User: How does a binder grip an exposed strand edge, where backbone groups need hydrogen bonds and the greasy side chains on either side need cover? My target is the RNA-binding protein Hfq from Alphaproteobacteria.

Target: MDSHNVQDVFLSHLHTKRTPVTVFLMNGIRLLGTIDSFDKFSLVLRRDRHSQIVYKHTISTIVPLTVVQLFERQGSPQQGRTLSLRS

Starting 94-residue minibinder: QSALEILKKTFGENLEEFVEAHKEGKAFGFGPGFVMAEPLPEKNVLDILTARFLIHRKFSPEEQAKIYEELSKIYKESLEAFLEKVKELVKKLQ

Predicted starting complex, target first:
Amino acid sequence: MDSHNVQDVFLSHLHTKRTPVTVFLMNGIRLLGTIDSFDKFSLVLRRDRHSQIVYKHTISTIVPLTVVQLFERQGSPQQGRTLSLRS
Amino acid sequence: QSALEILKKTFGENLEEFVEAHKEGKAFGFGPGFVMAEPLPEKNVLDILTARFLIHRKFSPEEQAKIYEELSKIYKESLEAFLEKVKELVKKLQ
């Protein structure tokens, strides 16, 4: 529906930069990998030669290995609140 | 059973990393609609995680998506309003 939300920006950034992430699932399982692709309901997490589909409703938290800056340094009014994109 | 006890049981040895990442603003709370990545006091982090846990247990994936879409809209408007809504949800759903 809306492809401009913060989640899409965040996931696209991780995918483009191939940033390693830790994904914590709601059941406490901890996954490691990089994001190969994603859509409205899921993402594909890759580790080595294996990929797995992870459904977004099962994800509690994503922790990137490196600092993620979503437009904070550019200072644009909407992007100036990069981590949240709050108005 | 307290929210902290549930989190300890669920995440075990991973709990410290999980909580600290949220406190430092390195963690991105995730669900359909993606809610936050700001560094927050531990109490607010625990409220958010508790609400996530309760929503996950009580609702279908489709219902969860609607809830997170609404929460995302509130979050965009005001962090204060978002945190108050989270506290309300914890109270209502417990």
């Amino acid at each position: 529906m809306d492809s401009h939300n913060v989640q899409d920006v965040f996931l696209s950034h991780l995918h483009t930069k191939r940033t390693p992430v830790t994904v914590f699932l709601m059941n406490g399982i901890r996954l490691l990998g990089t994001i190969d692709s994603f859509d409205k309901f899921s993402l594909v997490l890759r580790r080595d030669r294996h990929s797995q589909i992870v459904y977004k409703h099962t994800i509690s938290t994503i922790v990137p290995l490196t600092v993620v800056q979503l437009f904070e340094r550019q200072g644009s009014p909407q992007q100036g609140r990069t981590l949240s994109l709050r108005s | 059973q307290s929210a902290l006890e549930i989190l300890k049981k669920t995440f075990g040895e991973n709990l410290e990393e999980f909580v600290e990442a949220h406190k430092e603003g390195k963690a991105f709370g995730f669900g359909p609609g993606f809610v936050m990545a700001e560094p927050l006091p531990e109490k607010n982090v625990l409220d958010i995680l508790t609400a996530r846990f309760l929503i996950h247990r009580k609702f279908s994936p489709e219902e969860q998506a609607k809830i997170y879409e609404e929460l995302s809209k509130i979050y965009k408007e005001s962090l204060e309003a978002f945190l108050e809504k989270v506290k309300e949800l914890v109270k209502k759903l417990q």

Expert: This binder lays its first strand along that edge. Its Phe28 and Phe30 pair with the backbone of target Ile62 and Ser60, while its helices cover target Phe24 and Met26. All structures and binding effects here are computed predictions, not experimental measurements.

User: With the starting design as incumbent, which way would Phe30Leu/Lys76Arg move binding?

Expert: Sharply downward, by prediction. Binder Phe30 normally nestles among target Gln7, Leu11, Lys56, Ile59 and Ile62, whereas Lys76 only grazes the target's tail. The mutant has no reliable bound arrangement. Leucine may underfill the ring's site, though neither substitution is tested alone.

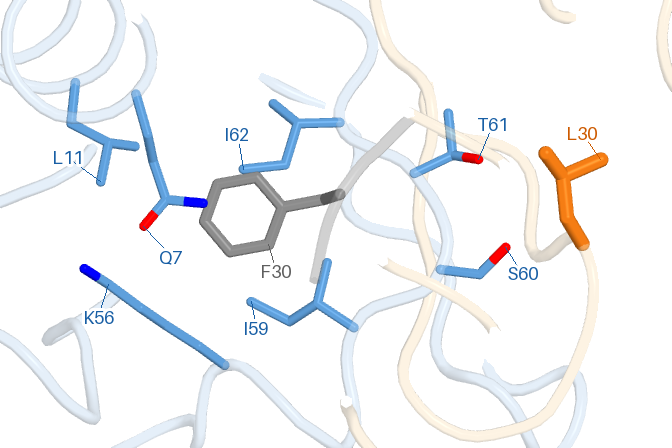
Phe30Leu overlaid on the incumbent's pose near target Leu11, Ile59 and Ile62, with the old side chain gray, the new orange and target residues blue. Here and below, any dashes link polar atoms that lie close in one sampled model; some don't hold up in repeat predictions, and the text doesn't count them.

User: Is Glu17Asp predicted to strengthen or weaken binding?

Expert: Neither, so the incumbent stays. In the binder's second helix, Glu17 rests on target Phe24 and forms a salt bridge with target Arg30. The shorter aspartate holds neither contact, suggesting that both are dispensable here.

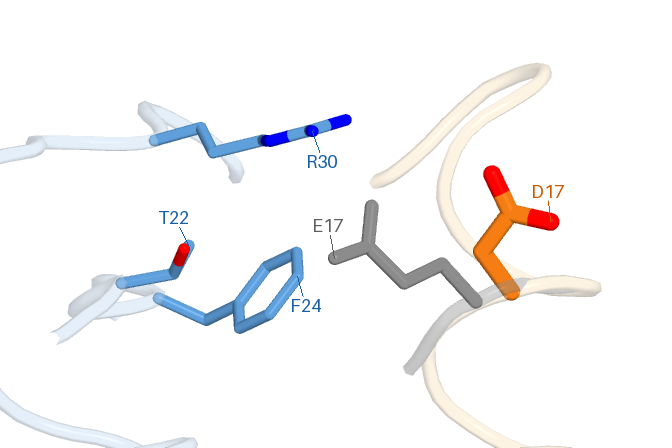
Glu17Asp beside target Phe24 and Arg30.

User: Would Ala27Pro/Glu38Gln be worth keeping?

Expert: No, predicted binding declines steeply, and the mutant cannot be placed with confidence. Binder Ala27 brushes the target strand, and Glu38 pairs with target Arg86. Proline might distort the loop entering the binder's strand, while glutamine removes the salt bridge's charge.

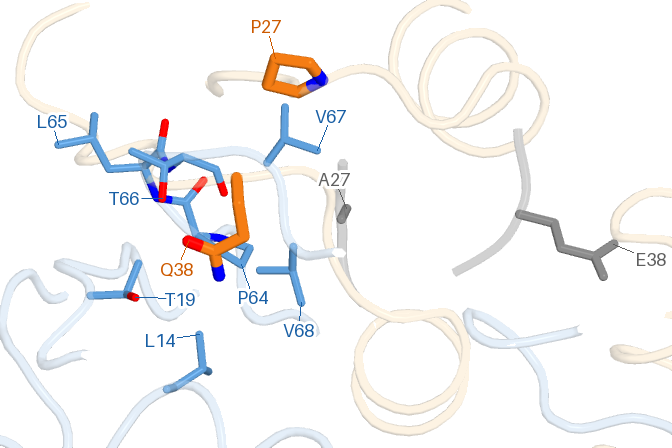
Ala27Pro/Glu38Gln overlaid on the incumbent's pose, with target Pro64 through Val68.

User: In what direction, if any, would Gly29Asp move binding?

Expert: Far downward in the predictions, leaving no trustworthy pose. Binder Gly29 lies between the two strand-pairing residues, close to target Ser60 and Thr61. There is probably no room for a charged side chain.

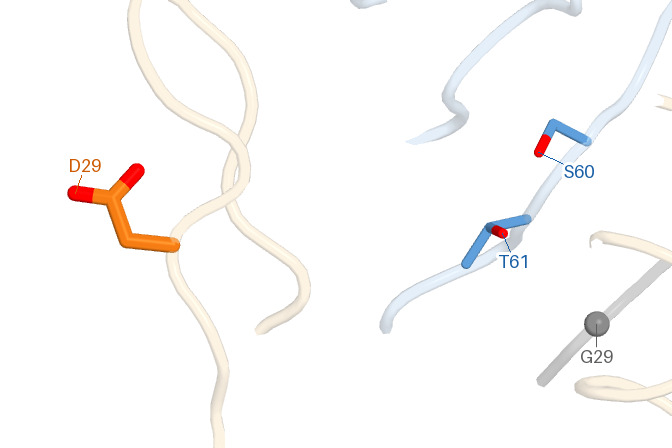
Gly29Asp overlaid on the incumbent's pose beside target Ser60 and Thr61.

User: Does Phe28Tyr/Phe53Gln strengthen or weaken binding?

Expert: It is predicted to strengthen it greatly, and becomes the incumbent. Binder Tyr28 keeps the strand pairing and the contacts with target Phe10, Pro64 and Val68, losing Leu83. In the binder's third helix, Gln53 hydrogen-bonds to the backbone of target Met26, which phenylalanine only skims. That bond may help, but the credit cannot be divided.

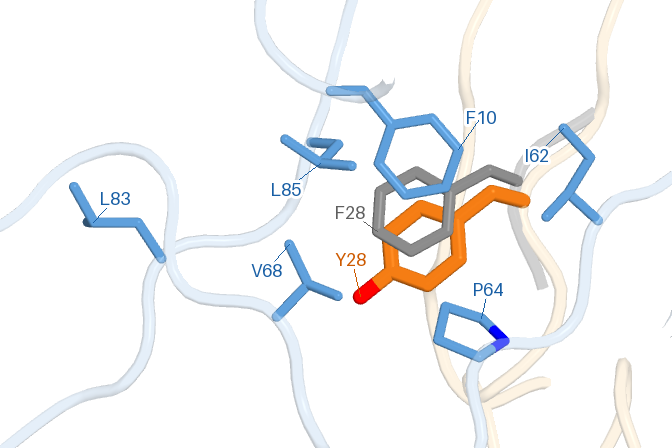
Phe28Tyr among target Phe10, Pro64 and Val68.

User: Is Arg52Gln worth adopting?

Expert: Not especially; predicted binding barely changes, and the incumbent stands. Like arginine, binder Gln52 bonds to the backbone of target Ser60. It also reaches that serine's hydroxyl and target Met26, while binder Asn14 loses target Arg30.

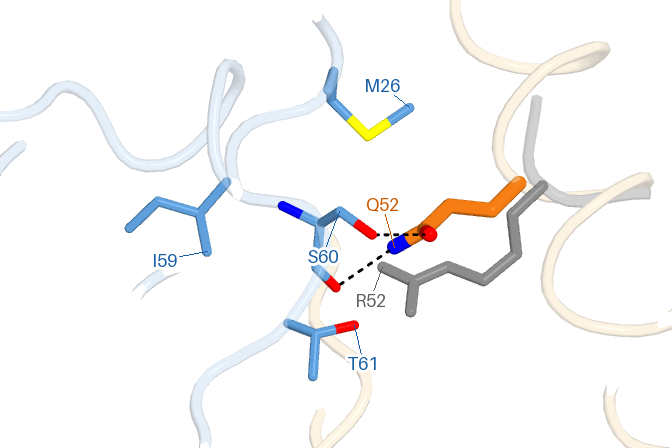
Arg52Gln beside target Met26 and Ser60.

User: Where would Ala37Ser/Tyr75Val take binding?

Expert: It is expected to stay about level, so neither is retained. Binder position 37 loses a faint contact with target Leu85, and position 75 leaves target Arg86. The pose shifts and binder Phe82 meets target Leu85, perhaps compensating.

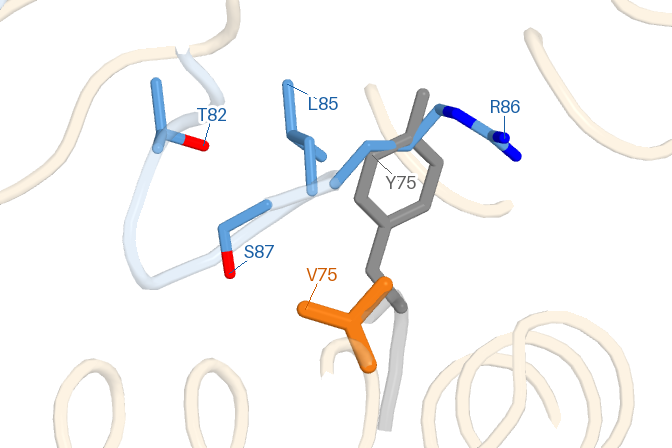
Tyr75Val near target Leu85 and Arg86.

User: Is Arg52Gln/Gln53Phe/Leu79Pro predicted to bind more strongly or more weakly?

Expert: More weakly, so it is set aside. In a shifted pose, binder Gln52 still bonds to target Ser60, but Phe53 leans on target Met26 without the hydrogen bond. That loss may matter, as may proline's strain on the binder's fifth helix, where position 79 makes no lasting target contact.

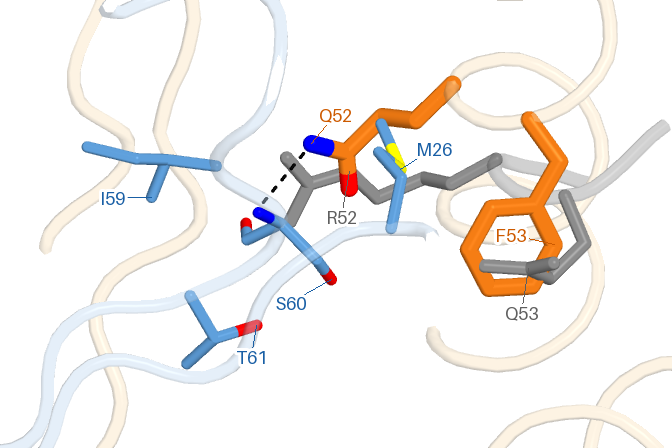
Arg52Gln/Gln53Phe beside target Met26 and Ser60.

User: Would Phe11Met/Ala27Met/Lys76Gly merit keeping?

Expert: No, modelled binding falls a long way. Binder Met11 retains phenylalanine's contacts with target Phe24 and Gly28, and Met27 gains a hold on target Thr61 and Val63. The pose shifts and binder Phe34 loses its bond to target Gln7, but the contacts hardly explain so large a drop. Glycine might destabilize the binder's fourth helix.

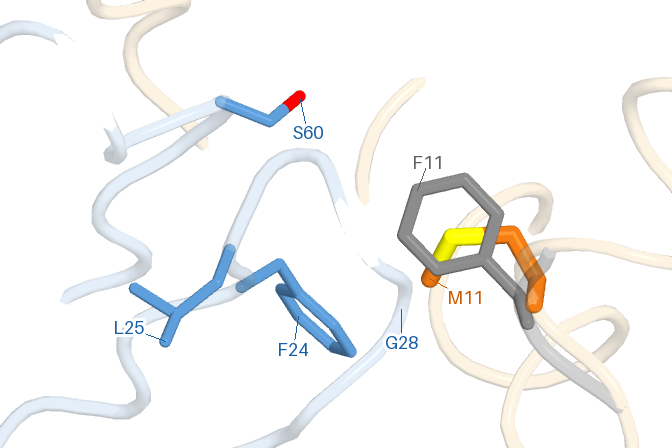
Phe11Met near target Phe24 and Gly28.

User: Which way does binding go with Phe11Ala/Phe30Leu?

Expert: Steeply downward by prediction, with no convincing complex. The binder loses one ring from target Phe24 and Gly28, and another from the site around target Leu11 and Ile62. Both mutants carrying Leu30 fare badly, which casts suspicion on it without isolating it.

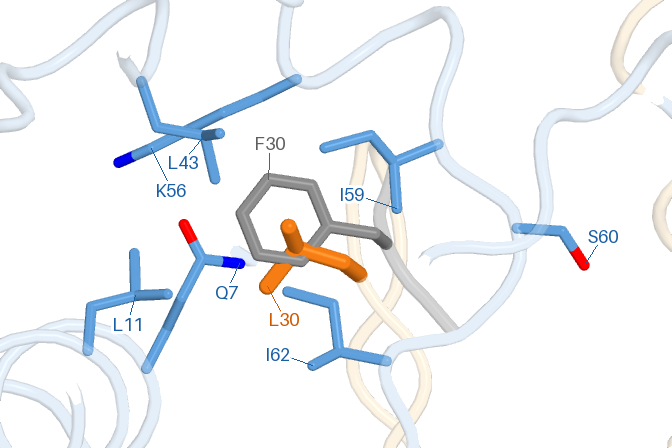
Phe30Leu among target Leu11, Ile59 and Ile62.

User: Should Ala37Pro strengthen or weaken binding?

Expert: It is predicted to strengthen it, giving a new incumbent. Alanine in this binder loop grazes target Leu85, while proline has no stable partner. The pose shifts and sheds contacts, including binder Tyr28 against target Val68, so contacts do not explain the gain. Loop stiffening is one possibility.

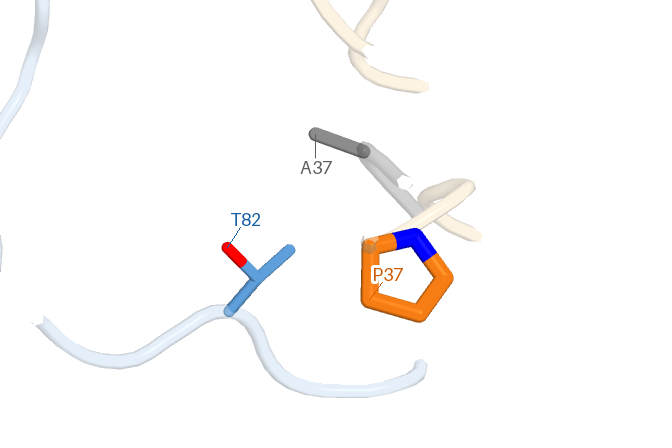
Ala37Pro with target Thr82.

User: If Asn14Phe/Tyr28His/Ser72Gly were adopted, would it pay off?

Expert: No, computed binding deteriorates badly and the placement becomes uncertain. In the incumbent, Asn14 touches target Arg30, Tyr28 covers target Phe10 and Pro64, and Ser72 skims target Ser84. Added bulk at 14, a more polar ring at 28 or a helix loosened by glycine could each contribute.

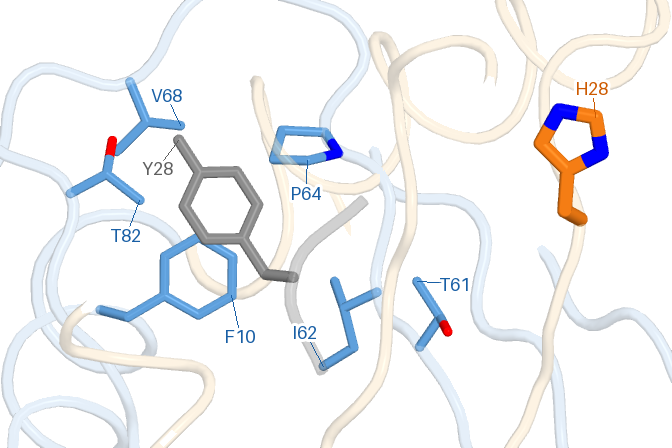
Tyr28His overlaid on the incumbent's pose near target Phe10 and Pro64.

User: How would Phe18Leu/Tyr28Val/Pro37Tyr move binding?

Expert: Upward, by prediction, and this mutant takes over as incumbent. Binder Leu18 keeps target Phe24 and adds Thr61. Binder Val28 trades target Phe10, Pro64 and the Ile62 pairing for Thr61 and Val63, while binder Tyr37 reaches target Leu83. The shifted pose also gains contacts with target Gln7, so the benefit may be spread across the interface.

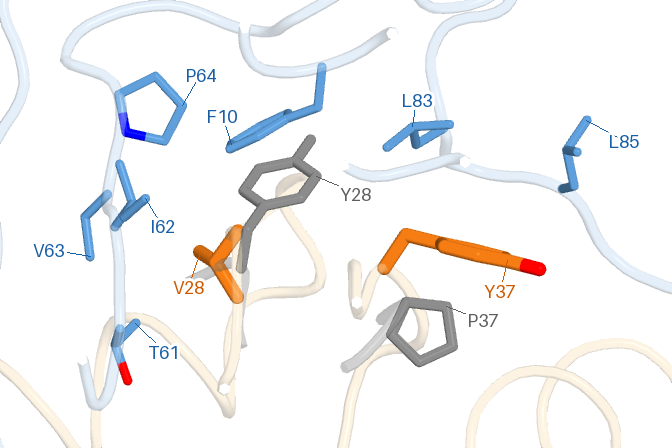
Tyr28Val/Pro37Tyr with target Thr61, Val63 and Leu83.

User: Is Glu17Ala/Gly31Ser/Lys76Ser expected to tighten or loosen binding?

Expert: To loosen it greatly, so the incumbent remains. Binder Gly31 hydrogen-bonds through its backbone to target Gln7 and Ser60, and serine loses both bonds as the pose moves. Binder Ala17 gives up target Phe24 and Arg30, while binder Ser76 merely brushes the target's tail. Since Glu17Asp sheds the same contacts harmlessly, Gly31Ser is the likelier culprit.

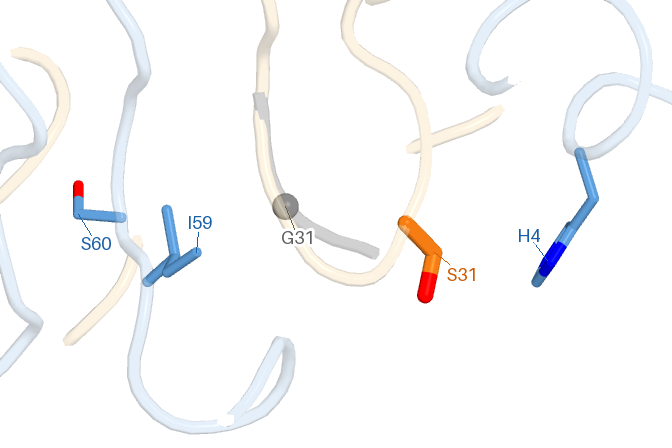
Gly31Ser near target His4, Ile59 and Ser60.

User: Would Lys26Arg/Val28Tyr/Arg52Gln be worth carrying forward?

Expert: Yes, predicted binding improves, making it the incumbent. Binder Tyr28 leaves valine's partners, restores the pairing with target Ile62 and lies against target Phe10, Pro64, Val68 and Phe71. Binder Gln52 exchanges arginine's bonds to target His57 and Ile59 for bonds to Ser60, while binder position 26 stays peripheral. Arg52Gln alone is neutral, which points toward tyrosine, although the background and pose now differ.

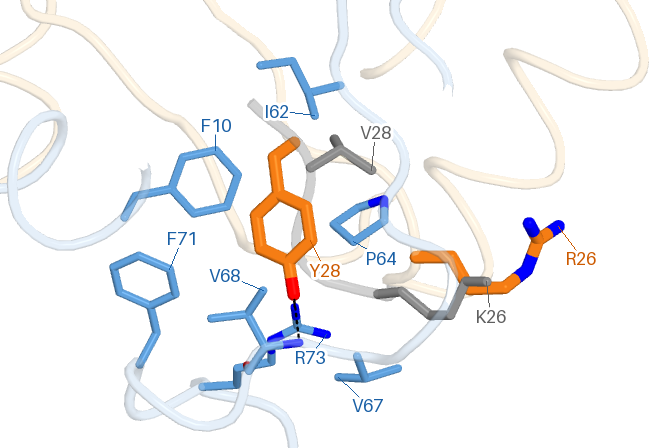
Lys26Arg/Val28Tyr with target Phe10, Pro64, Val68 and Phe71.

User: In what direction, if any, would Arg26Val/Leu49Glu/Pro61Thr take binding?

Expert: Far downward, by prediction, with no dependable pose, so the incumbent holds. In the incumbent, Arg26 lightly touches target Ile62, Val63 and Pro64, Leu49 grazes target Ser60 and Thr61, and Pro61 rests on target His57. Glutamate at binder position 49 may bring an unpartnered charge close to the paired strands, and threonine may fit the histidine less well than proline does, but no single substitution can be blamed.

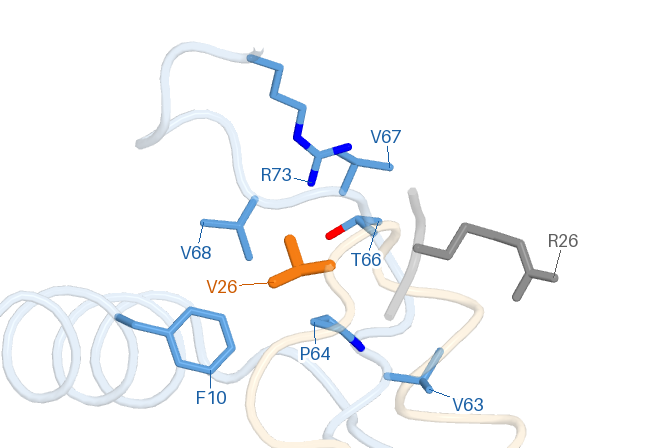
Arg26Val overlaid on the incumbent's pose, with target Val63, Pro64 and Arg73.

User: Which design is best overall?

Expert: The standing incumbent, from Lys26Arg/Val28Tyr/Arg52Gln, with a confidently modelled interface and far better predicted binding than the start. Relative to the starting design, it carries Phe18Leu/Lys26Arg/Phe28Tyr/Ala37Tyr/Arg52Gln/Phe53Gln.

Final sequence: QSALEILKKTFGENLEELVEAHKEGRAYGFGPGFVMYEPLPEKNVLDILTAQQLIHRKFSPEEQAKIYEELSKIYKESLEAFLEKVKELVKKLQ

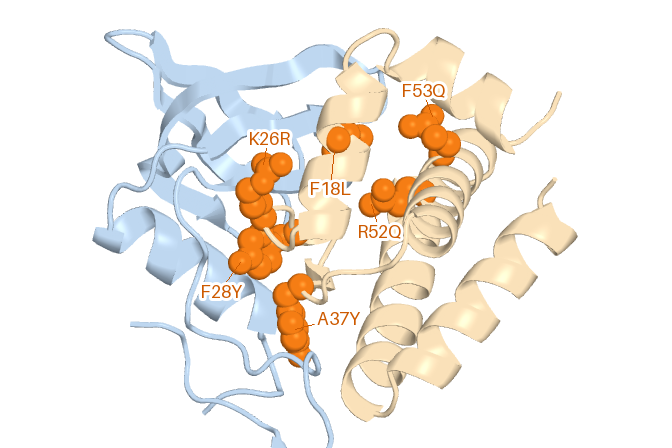
The final complex, with the target pale blue, the binder pale orange and side chains that differ from the start as orange spheres.

User: What does this target want from a binder?

Expert: The predictions favor a strand paired with target Ser60 and Ile62, carrying Phe30 for the hydrophobic site around target Leu11 and glycines at 29 and 31 for close approach. Tyrosine at binder position 28 suits target Phe10 and Pro64, though valine also appears in an improved mutant.

Around that strand, they favor a hydrophobic residue at binder position 18 against target Phe24, and hydrogen-bonding side chains at 52 and 53 for target Ser60 and the Met26 backbone. Either arginine or glutamine serves at 52. The binder's Glu17 salt bridge seems optional, and its loop position 37 accepts varied side chains.

They argue against aspartate at binder position 29. Less certainly, because these substitutions come with others, they discourage shrinking the binder's Phe11 or Phe30, enlarging its Gly31, replacing its Leu49 with glutamate, and putting glycine or proline into its helices.